The target is a CopC domain-containing protein from Rhizobium, possibly a single domain of it: MKSAAPADKSTVTGSPSELDLTFTESLNLKFSGVKLTGPDKTAVKLGDPGLTRNDKVLIVPVSSPLGSGTYTVEWHVLSTDGHKTNGSYTFTVKP

The starting binder is a 113-residue nanobody: EVQLVESGGGVVQPGGSLRLSCVASRILVRDNVMAWYRQTPGNQRDWLATIWLEGRISYADSVKGRFTVSRDNAKNTVYLQMNSLRPEDTALYYCRDKEYQYWGQGTLVTVSS

Predicted structure:
């Protein structure tokens, strides 16, 4: 993963509208995804994901506003050339 | 530079309908991921809907079943059809180009009796 918005270990004021994950290679959406875990360790429902920018940016809409706290993003992607990668990062929402 | 112009806002009674338009210049709506947002004073913009390149549409839970997105590639325009409007839908409505991350200036929708 090249970068994310919200960025790893960042703090944002108010709920983000989406999670944007930027990669160096084009992705296969069918085999790529994101899980979001809230500060209470429960799964957060997200909207249906999609791709932009030559399929290198995975966009995951935040379908309902996030409350305050630290969130964990777990991602897994399959690039169109067949490479699988995964990782995790965090961000914090302040009111 | 990309320009997005929203229009079609106004005052409407609860239960009413409005259709918003977003006219794009210097980009083609058919080649871009386009989205609708709204904002109330003092709050962040809330995502409402996205139309993806392949034509698939995603909706936020709060508007699913009431709002419909469409596009007209010949007019380079994206529409937001809003039905069964409620007072809580009162907001400034924006469209956004997700490929280049441009915003429009917004159109105001007021739902009150």
């Amino acid at each position: 993963m090249k970068s994310a918005a919200p960025a790893d270990k960042s703090t944002v004021t108010g709920s983000p509208s989406e999670l944007d994950l930027t990669f160096t290679e084009s992705l296969n959406l069918k085999f790529s995804g994101v899980k979001l875990t809230g500060p209470d360790k429960t799964a957060v429902k997200l909207g249906d994901p999609g791709l932009t920018r030559n399929d290198k940016v995975l966009i995951v809409p935040v379908s309902s506003p996030l409350g305050s706290g630290t969130y964990t993003v777990e991602w897994h992607v399959l690039s169109t050339d067949g490479h699988k990668t995964n990782g995790s990062y965090t961000f914090t929402v302040k009111p | 530079e990309v320009q997005l112009v929203e229009s079609g806002g106004g005052v409407v009674q609860p239960g009413g309908s409005l259709r918003l338009s977003c006219v794009a210049s210097r980009i083609l709506v058919r080649d871009n991921v386009m989205a609708w947002y709204r904002q109330t004073p003092g709050n962040q913009r809330d995502w409402l809907a996205t139309i993806w390149l392949e034509g698939r549409i995603s909706y936020a839970d709060s508007v699913k079943g009431r709002f419909t997105v469409s596009r007209d590639n010949a007019k380079n325009t994206v529409y937001l059809q809003m039905n069964s409007l409620r007072p809580e839908d009162t907001a400034l409505y924006y469209c956004r180009d997700k490929e280049y991350q441009y915003w429009g200036q917004g159109t105001l929708v007021t739902v009150s009796s």

The site spans target strand residues Thr13, Glu18, Ile59 and Pro61 and neighboring loops, including the stretch from Lys45 to Arg53. Numbering runs sequentially along each chain, without an antibody scheme. Every structure and change in binding here is computed, not measured.

Each mutant is compared with the template, the best design so far. The first template is the starting nanobody, which has no reliable placement on the target.

## Mutant 1: Trp52Leu

Problem: Binder Trp52, in CDR2, has no dependable contacts to inspect. Is Trp52Leu predicted to impair binding?

Solution: Yes, predicted binding is impaired. The smaller hydrophobe leaves the complex unresolved, so contacts cannot say why.

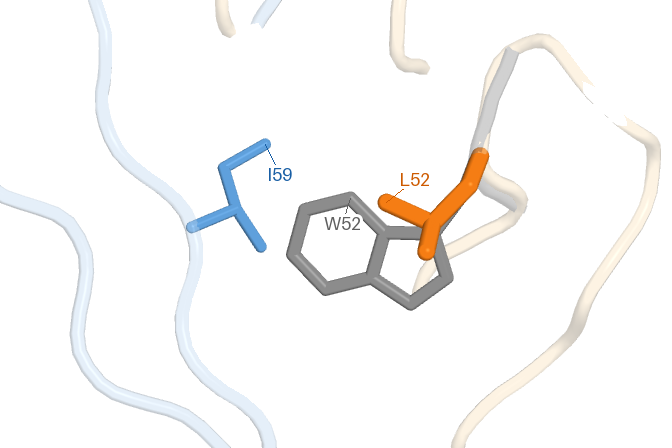
Trp52Leu near target Ile59, with the old binder overlaid on the new pose (old side chain gray, new orange, target residues blue). In every panel, a dashed line is a polar contact in that particular model; some don't hold up in repeat predictions, and the text doesn't count them.

## Mutant 2: Trp52Gln

Problem: The same unplaced tryptophan becomes a polar amide. Is Trp52Gln likely to strengthen binding?

Solution: No, it probably weakens it. Again there is no trustworthy structure to interpret.

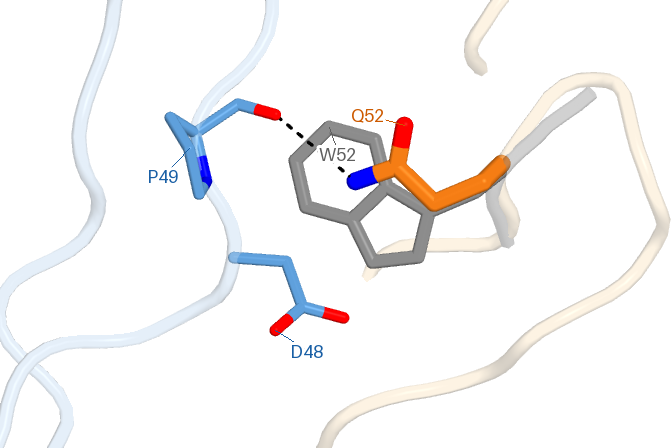
Trp52Gln near target Asp48 and Pro49, with the old binder overlaid on the new pose.

## Mutant 3: Glu99Trp

Problem: Binder Glu99, in CDR3, also lacks established partners. Give me a call on Glu99Trp: keep, cut, or indifferent?

Solution: Cut; predicted binding worsens. Trading the acid for a bulky ring leaves the placement uncertain and the cause unclear.

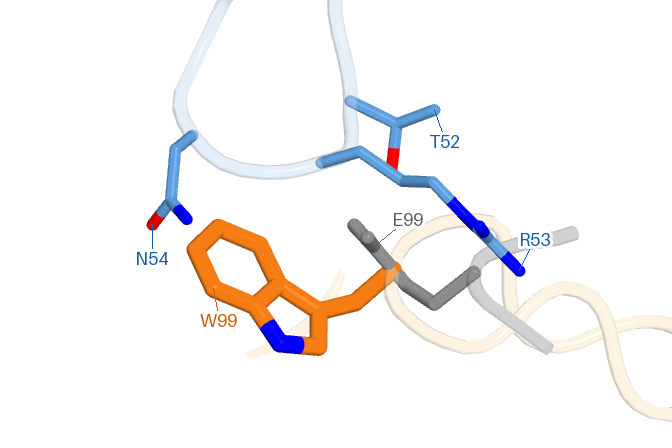
Glu99Trp beside target Thr52, Arg53 and Asn54.

## Mutant 4: Glu99Asp

Problem: That glutamate now keeps its charge but loses one methylene. What happens to binding in the Glu99Asp variant?

Solution: It likely goes up sharply, and a credible complex appears. Asp99 rests against target Arg53 and hydrogen-bonds to its backbone. The shorter chain may hold the carboxylate at the right distance from this loop. Glu99Asp joins the template.

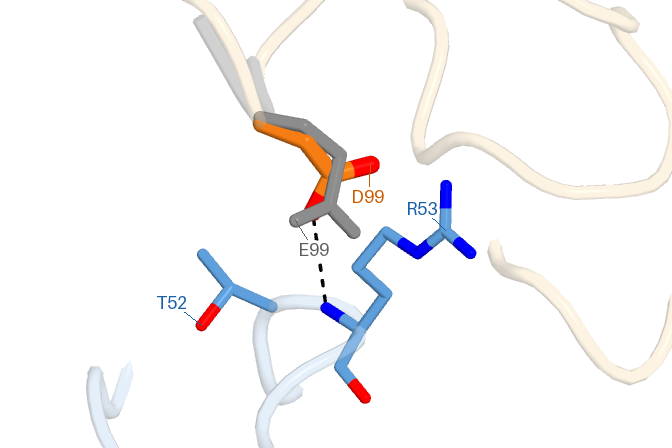
Glu99Asp beside target Thr52 and Arg53.

## Mutant 5: Trp52Gln

Problem: In the new template, binder Trp52 lies against target Pro49, Gly50 and Ile59. Is Trp52Gln predicted to impair binding here?

Solution: Yes, severely, and the modelled placement becomes unreliable. This patch offers mostly nonpolar surface and backbone, which a broad ring probably covers better than a smaller side chain. That would also fit the earlier leucine result.

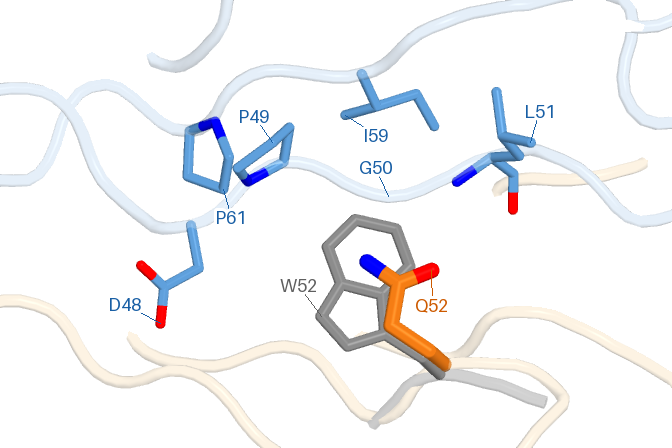
Trp52Gln overlaid on the template's pose, among target Asp48 to Leu51, Ile59 and Pro61.

## Mutant 6: Asp31Tyr

Problem: Binder Asp31, in CDR1, only grazes target Arg53. Is Asp31Tyr likely to strengthen binding?

Solution: No, it probably weakens it greatly, leaving no dependable complex. Even with little contact, an acid may help attract the arginine, or the ring may crowd it.

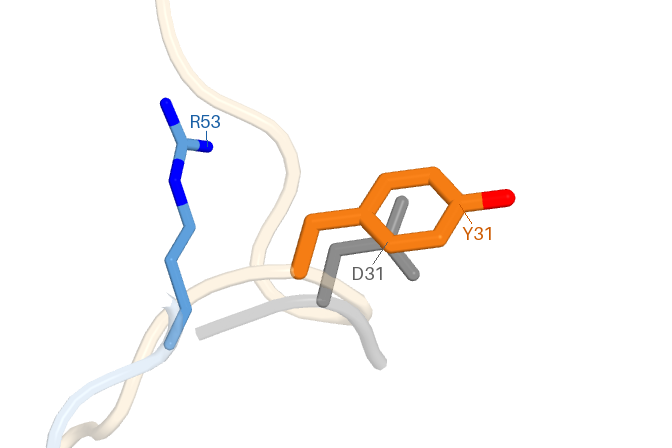
Asp31Tyr beside target Arg53.

## Mutant 7: Asp99Asn

Problem: Binder Asp99 leans on target Arg53 and hydrogen-bonds to its backbone. Asp99Asn: keep, cut, or indifferent?

Solution: Cut; predicted binding is far worse, and the docking becomes uncertain. Asparagine is nearly the same shape but neutral, suggesting that charge matters here as well as length.

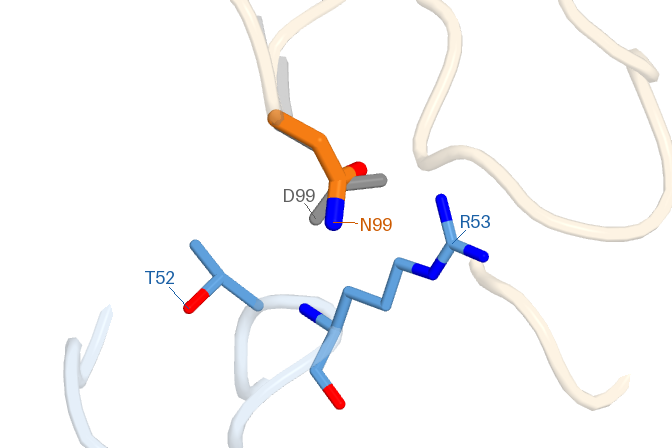
Asp99Asn beside target Thr52 and Arg53.

## Mutant 8: Ser58Asn

Problem: Binder Ser58, in CDR2, brushes target Asp48. What happens to binding in the Ser58Asn variant?

Solution: It likely drops steeply, with no settled placement. So faint a contact explains little, though space may be tight.

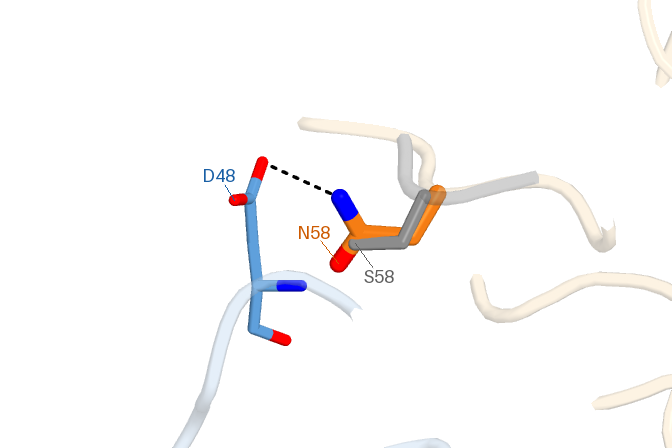
Ser58Asn beside target Asp48.

## Mutant 9: Arg56Tyr

Problem: Binder Arg56, in CDR2, hydrogen-bonds to the backbone of target Pro49. Is Arg56Tyr predicted to impair binding?

Solution: Yes, badly, and the model loses its defined arrangement. A long, flexible donor probably reaches that carbonyl more easily than a rigid phenol does.

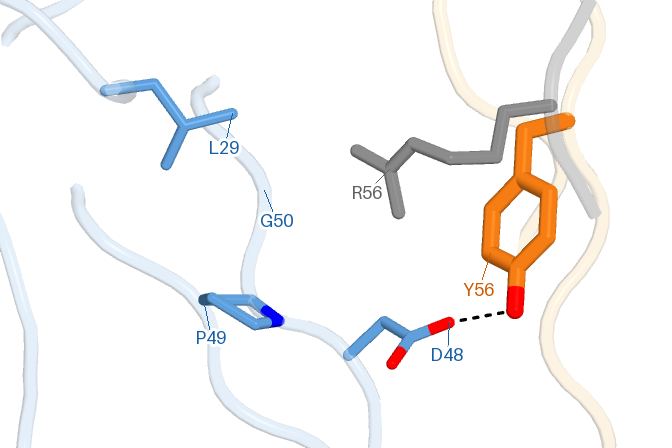
Arg56Tyr near target Leu29, Asp48, Pro49 and Gly50.

## Mutant 10: Asp99Ser

Problem: Back to binder Asp99 and its hold on target Arg53. Is Asp99Ser likely to strengthen binding?

Solution: No, it probably weakens it greatly, and the complex is again unresolved. Being small and polar seems insufficient. Of the five residues tried here, only aspartate is both short and negative.

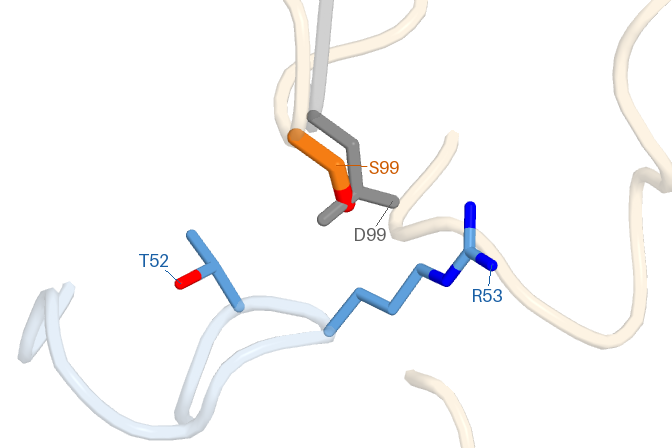
Asp99Ser beside target Thr52 and Arg53.

## Mutant 11: Tyr100Ile

Problem: Binder Tyr100, in CDR3, makes glancing contact with target Arg53. Your call on Tyr100Ile: keep, cut, or indifferent?

Solution: Indifferent; predicted binding is about flat, so the template stands. Ile100 has no persistent target partner, which suggests the ring contributes little.

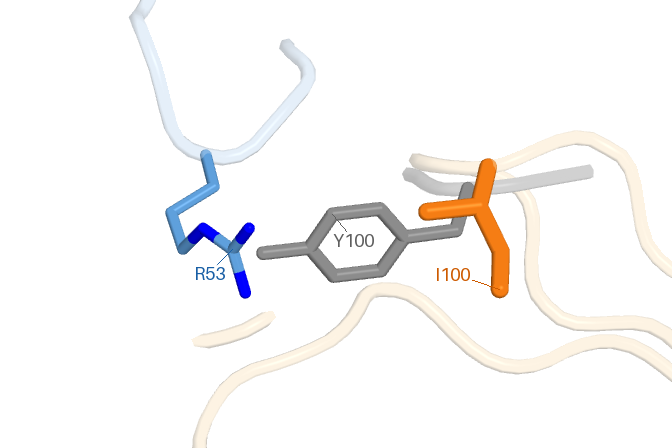
Tyr100Ile beside target Arg53.

## Mutant 12: Leu53Lys/Arg56Thr

Problem: In CDR2, binder Leu53 rests on target Arg53, while binder Arg56 bonds to the target's Pro49 backbone. What happens to binding in the Leu53Lys/Arg56Thr variant?

Solution: It likely falls a long way, and no reliable complex remains. Lysine may repel the target arginine, and threonine may be too short to reach Pro49. Either or both could be responsible.

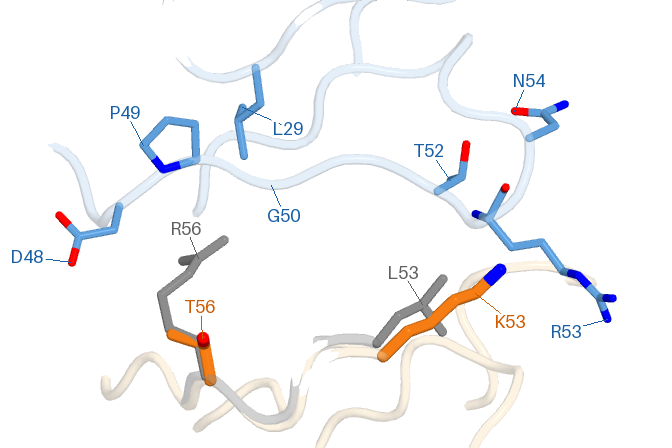
Leu53Lys/Arg56Thr overlaid on the template's pose, near target Leu29, Asp48 to Gly50 and Thr52 to Asn54.

## Mutant 13: Asp31Glu/Tyr100Glu

Problem: Binder Asp31 and Tyr100 each just skim target Arg53. Is Asp31Glu/Tyr100Glu predicted to impair binding?

Solution: No, it improves predicted binding, and both mutations enter the template. Glu100 forms a salt bridge with target Arg53, while Glu31 makes a backbone hydrogen bond to it. Binder Asn32 also gains a hydrogen bond to that arginine, though binder Lys98 loses contact with target Ile59. Surrounding the positive charge with acids and hydrogen-bond acceptors plausibly helps, but neither mutation can be credited alone.

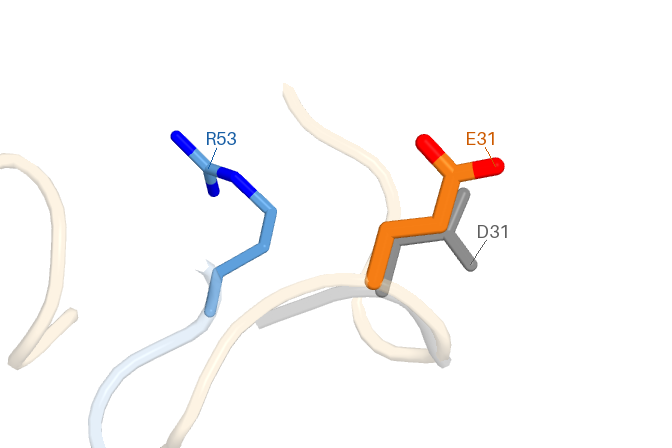
Asp31Glu beside target Arg53.

## Mutant 14: Lys98Leu

Problem: Binder Lys98, in CDR3, forms a salt bridge with target Glu18. Is Lys98Leu likely to strengthen binding?

Solution: Yes, likely by a large margin, and it joins the template. Leu98 settles against target Ile59. Covering this hydrophobic strand residue may be worth more than the ion pair.

The framework contacts shift too. Binder Tyr37 meets target Ser17, binder Trp47 meets target Gly47, and binder Gln44 moves its hydrogen bond from the backbone of target Ser15 to that of Thr13. Binder Asp61 loses its packing and a backbone-to-backbone bond with target Ser63. Some of the gain may come from this reseating.

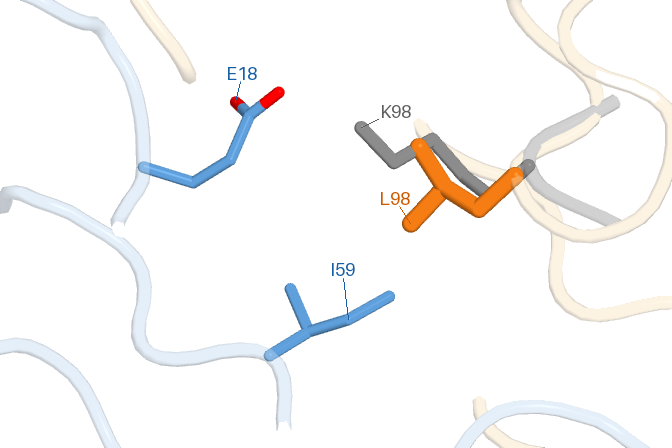
Lys98Leu beside target Glu18 and Ile59.

## Mutant 15: Val33Tyr

Problem: Binder Val33, in CDR1, sits against target Thr52. Val33Tyr: keep, cut, or indifferent?

Solution: Cut; predicted binding is much worse, without a convincing placement. Tyrosine is probably too large for the space valine fills against this loop.

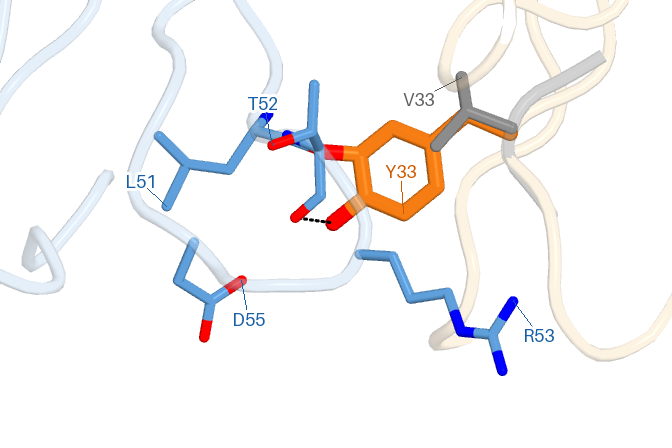
Val33Tyr near target Leu51, Thr52, Arg53 and Asp55.

## Mutant 16: Ser58Asp

Problem: Binder Ser58 now hydrogen-bonds to the backbone of target Asp48. What happens to binding in the Ser58Asp variant?

Solution: It likely goes far down, and the complex loses definition. Aspartate removes the hydroxyl donor and brings one acid near another. Since neutral asparagine also fared poorly, size may matter as well as charge.

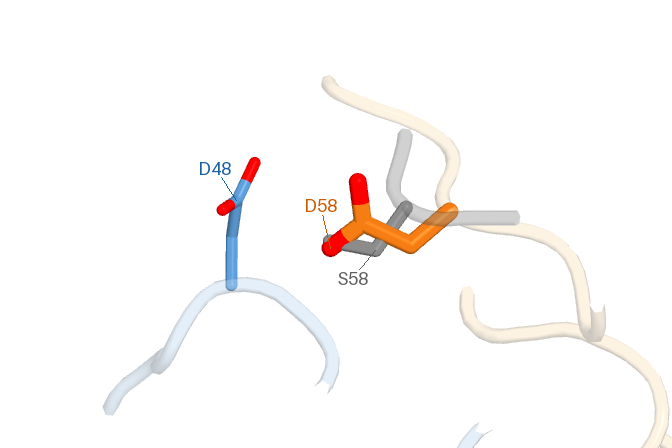
Ser58Asp beside target Asp48.

## Mutant 17: Leu98Phe

Problem: Binder Leu98 nestles against target Ile59. Is Leu98Phe predicted to impair binding?

Solution: Yes, heavily. Phe98 touches both Ile59 and Glu18 on the target, and binder Gln44 gains contacts with target Ser15. However, three polar links disappear: binder Ser58 to target Asp48, binder Asp61 to target Ser63, and the salt bridge from binder Asp99 to target Arg53. The larger ring seems to nudge the nanobody out of register.

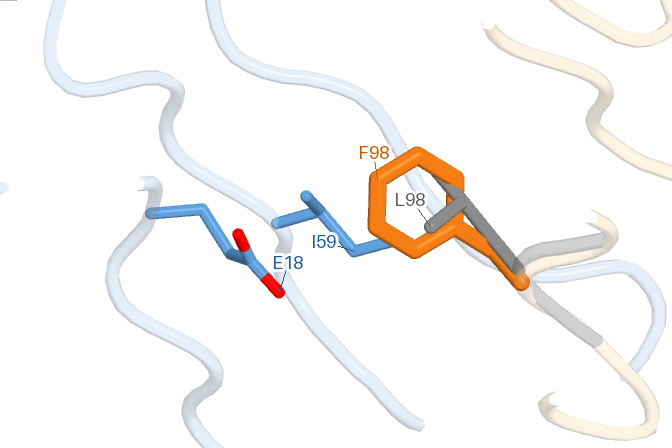
Leu98Phe beside target Glu18 and Ile59.

## The resulting design

The best design is mutant 14, carrying Asp31Glu/Lys98Leu/Glu99Asp/Tyr100Glu: EVQLVESGGGVVQPGGSLRLSCVASRILVRENVMAWYRQTPGNQRDWLATIWLEGRISYADSVKGRFTVSRDNAKNTVYLQMNSLRPEDTALYYCRDLDEQYWGQGTLVTVSS

Its interface is modelled with confidence, and its predicted binding is far better than that of the starting nanobody.

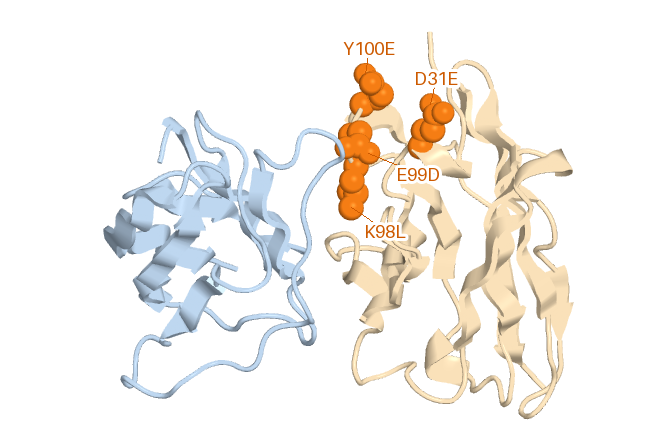
The final complex, with the target pale blue, the binder pale orange and the mutated side chains as orange spheres.

## What this target wants

The predictions favor an acidic, hydrogen-bonding cradle for target Arg53. On the binder, that means a short acid at 99, supported by the Glu31/Glu100 pair, Asn32 and the nonpolar Leu53. Around target Pro49 and Ile59, they favor a broad aromatic at binder position 52 and a mid-sized aliphatic at 98. The same target loop appears to suit a long donor at binder position 56, a small hydroxyl at 58 and a compact hydrophobe at 33.

Other binder residues complete the modelled interface, though none was mutated. Tyr37 and Arg96 engage target Glu18, Asp61 pairs with target Lys45, Gln44 reaches target Thr13, and Trp47 covers target Gly47, Pro61 and Ser63.

The predictions argue against neutralizing or lengthening binder Asp99, shrinking Trp52, enlarging Ser58, or putting the tested aromatics at 31, 33, 56 and 98. Here, a side chain of the right size and charge tends to beat one that simply offers more surface.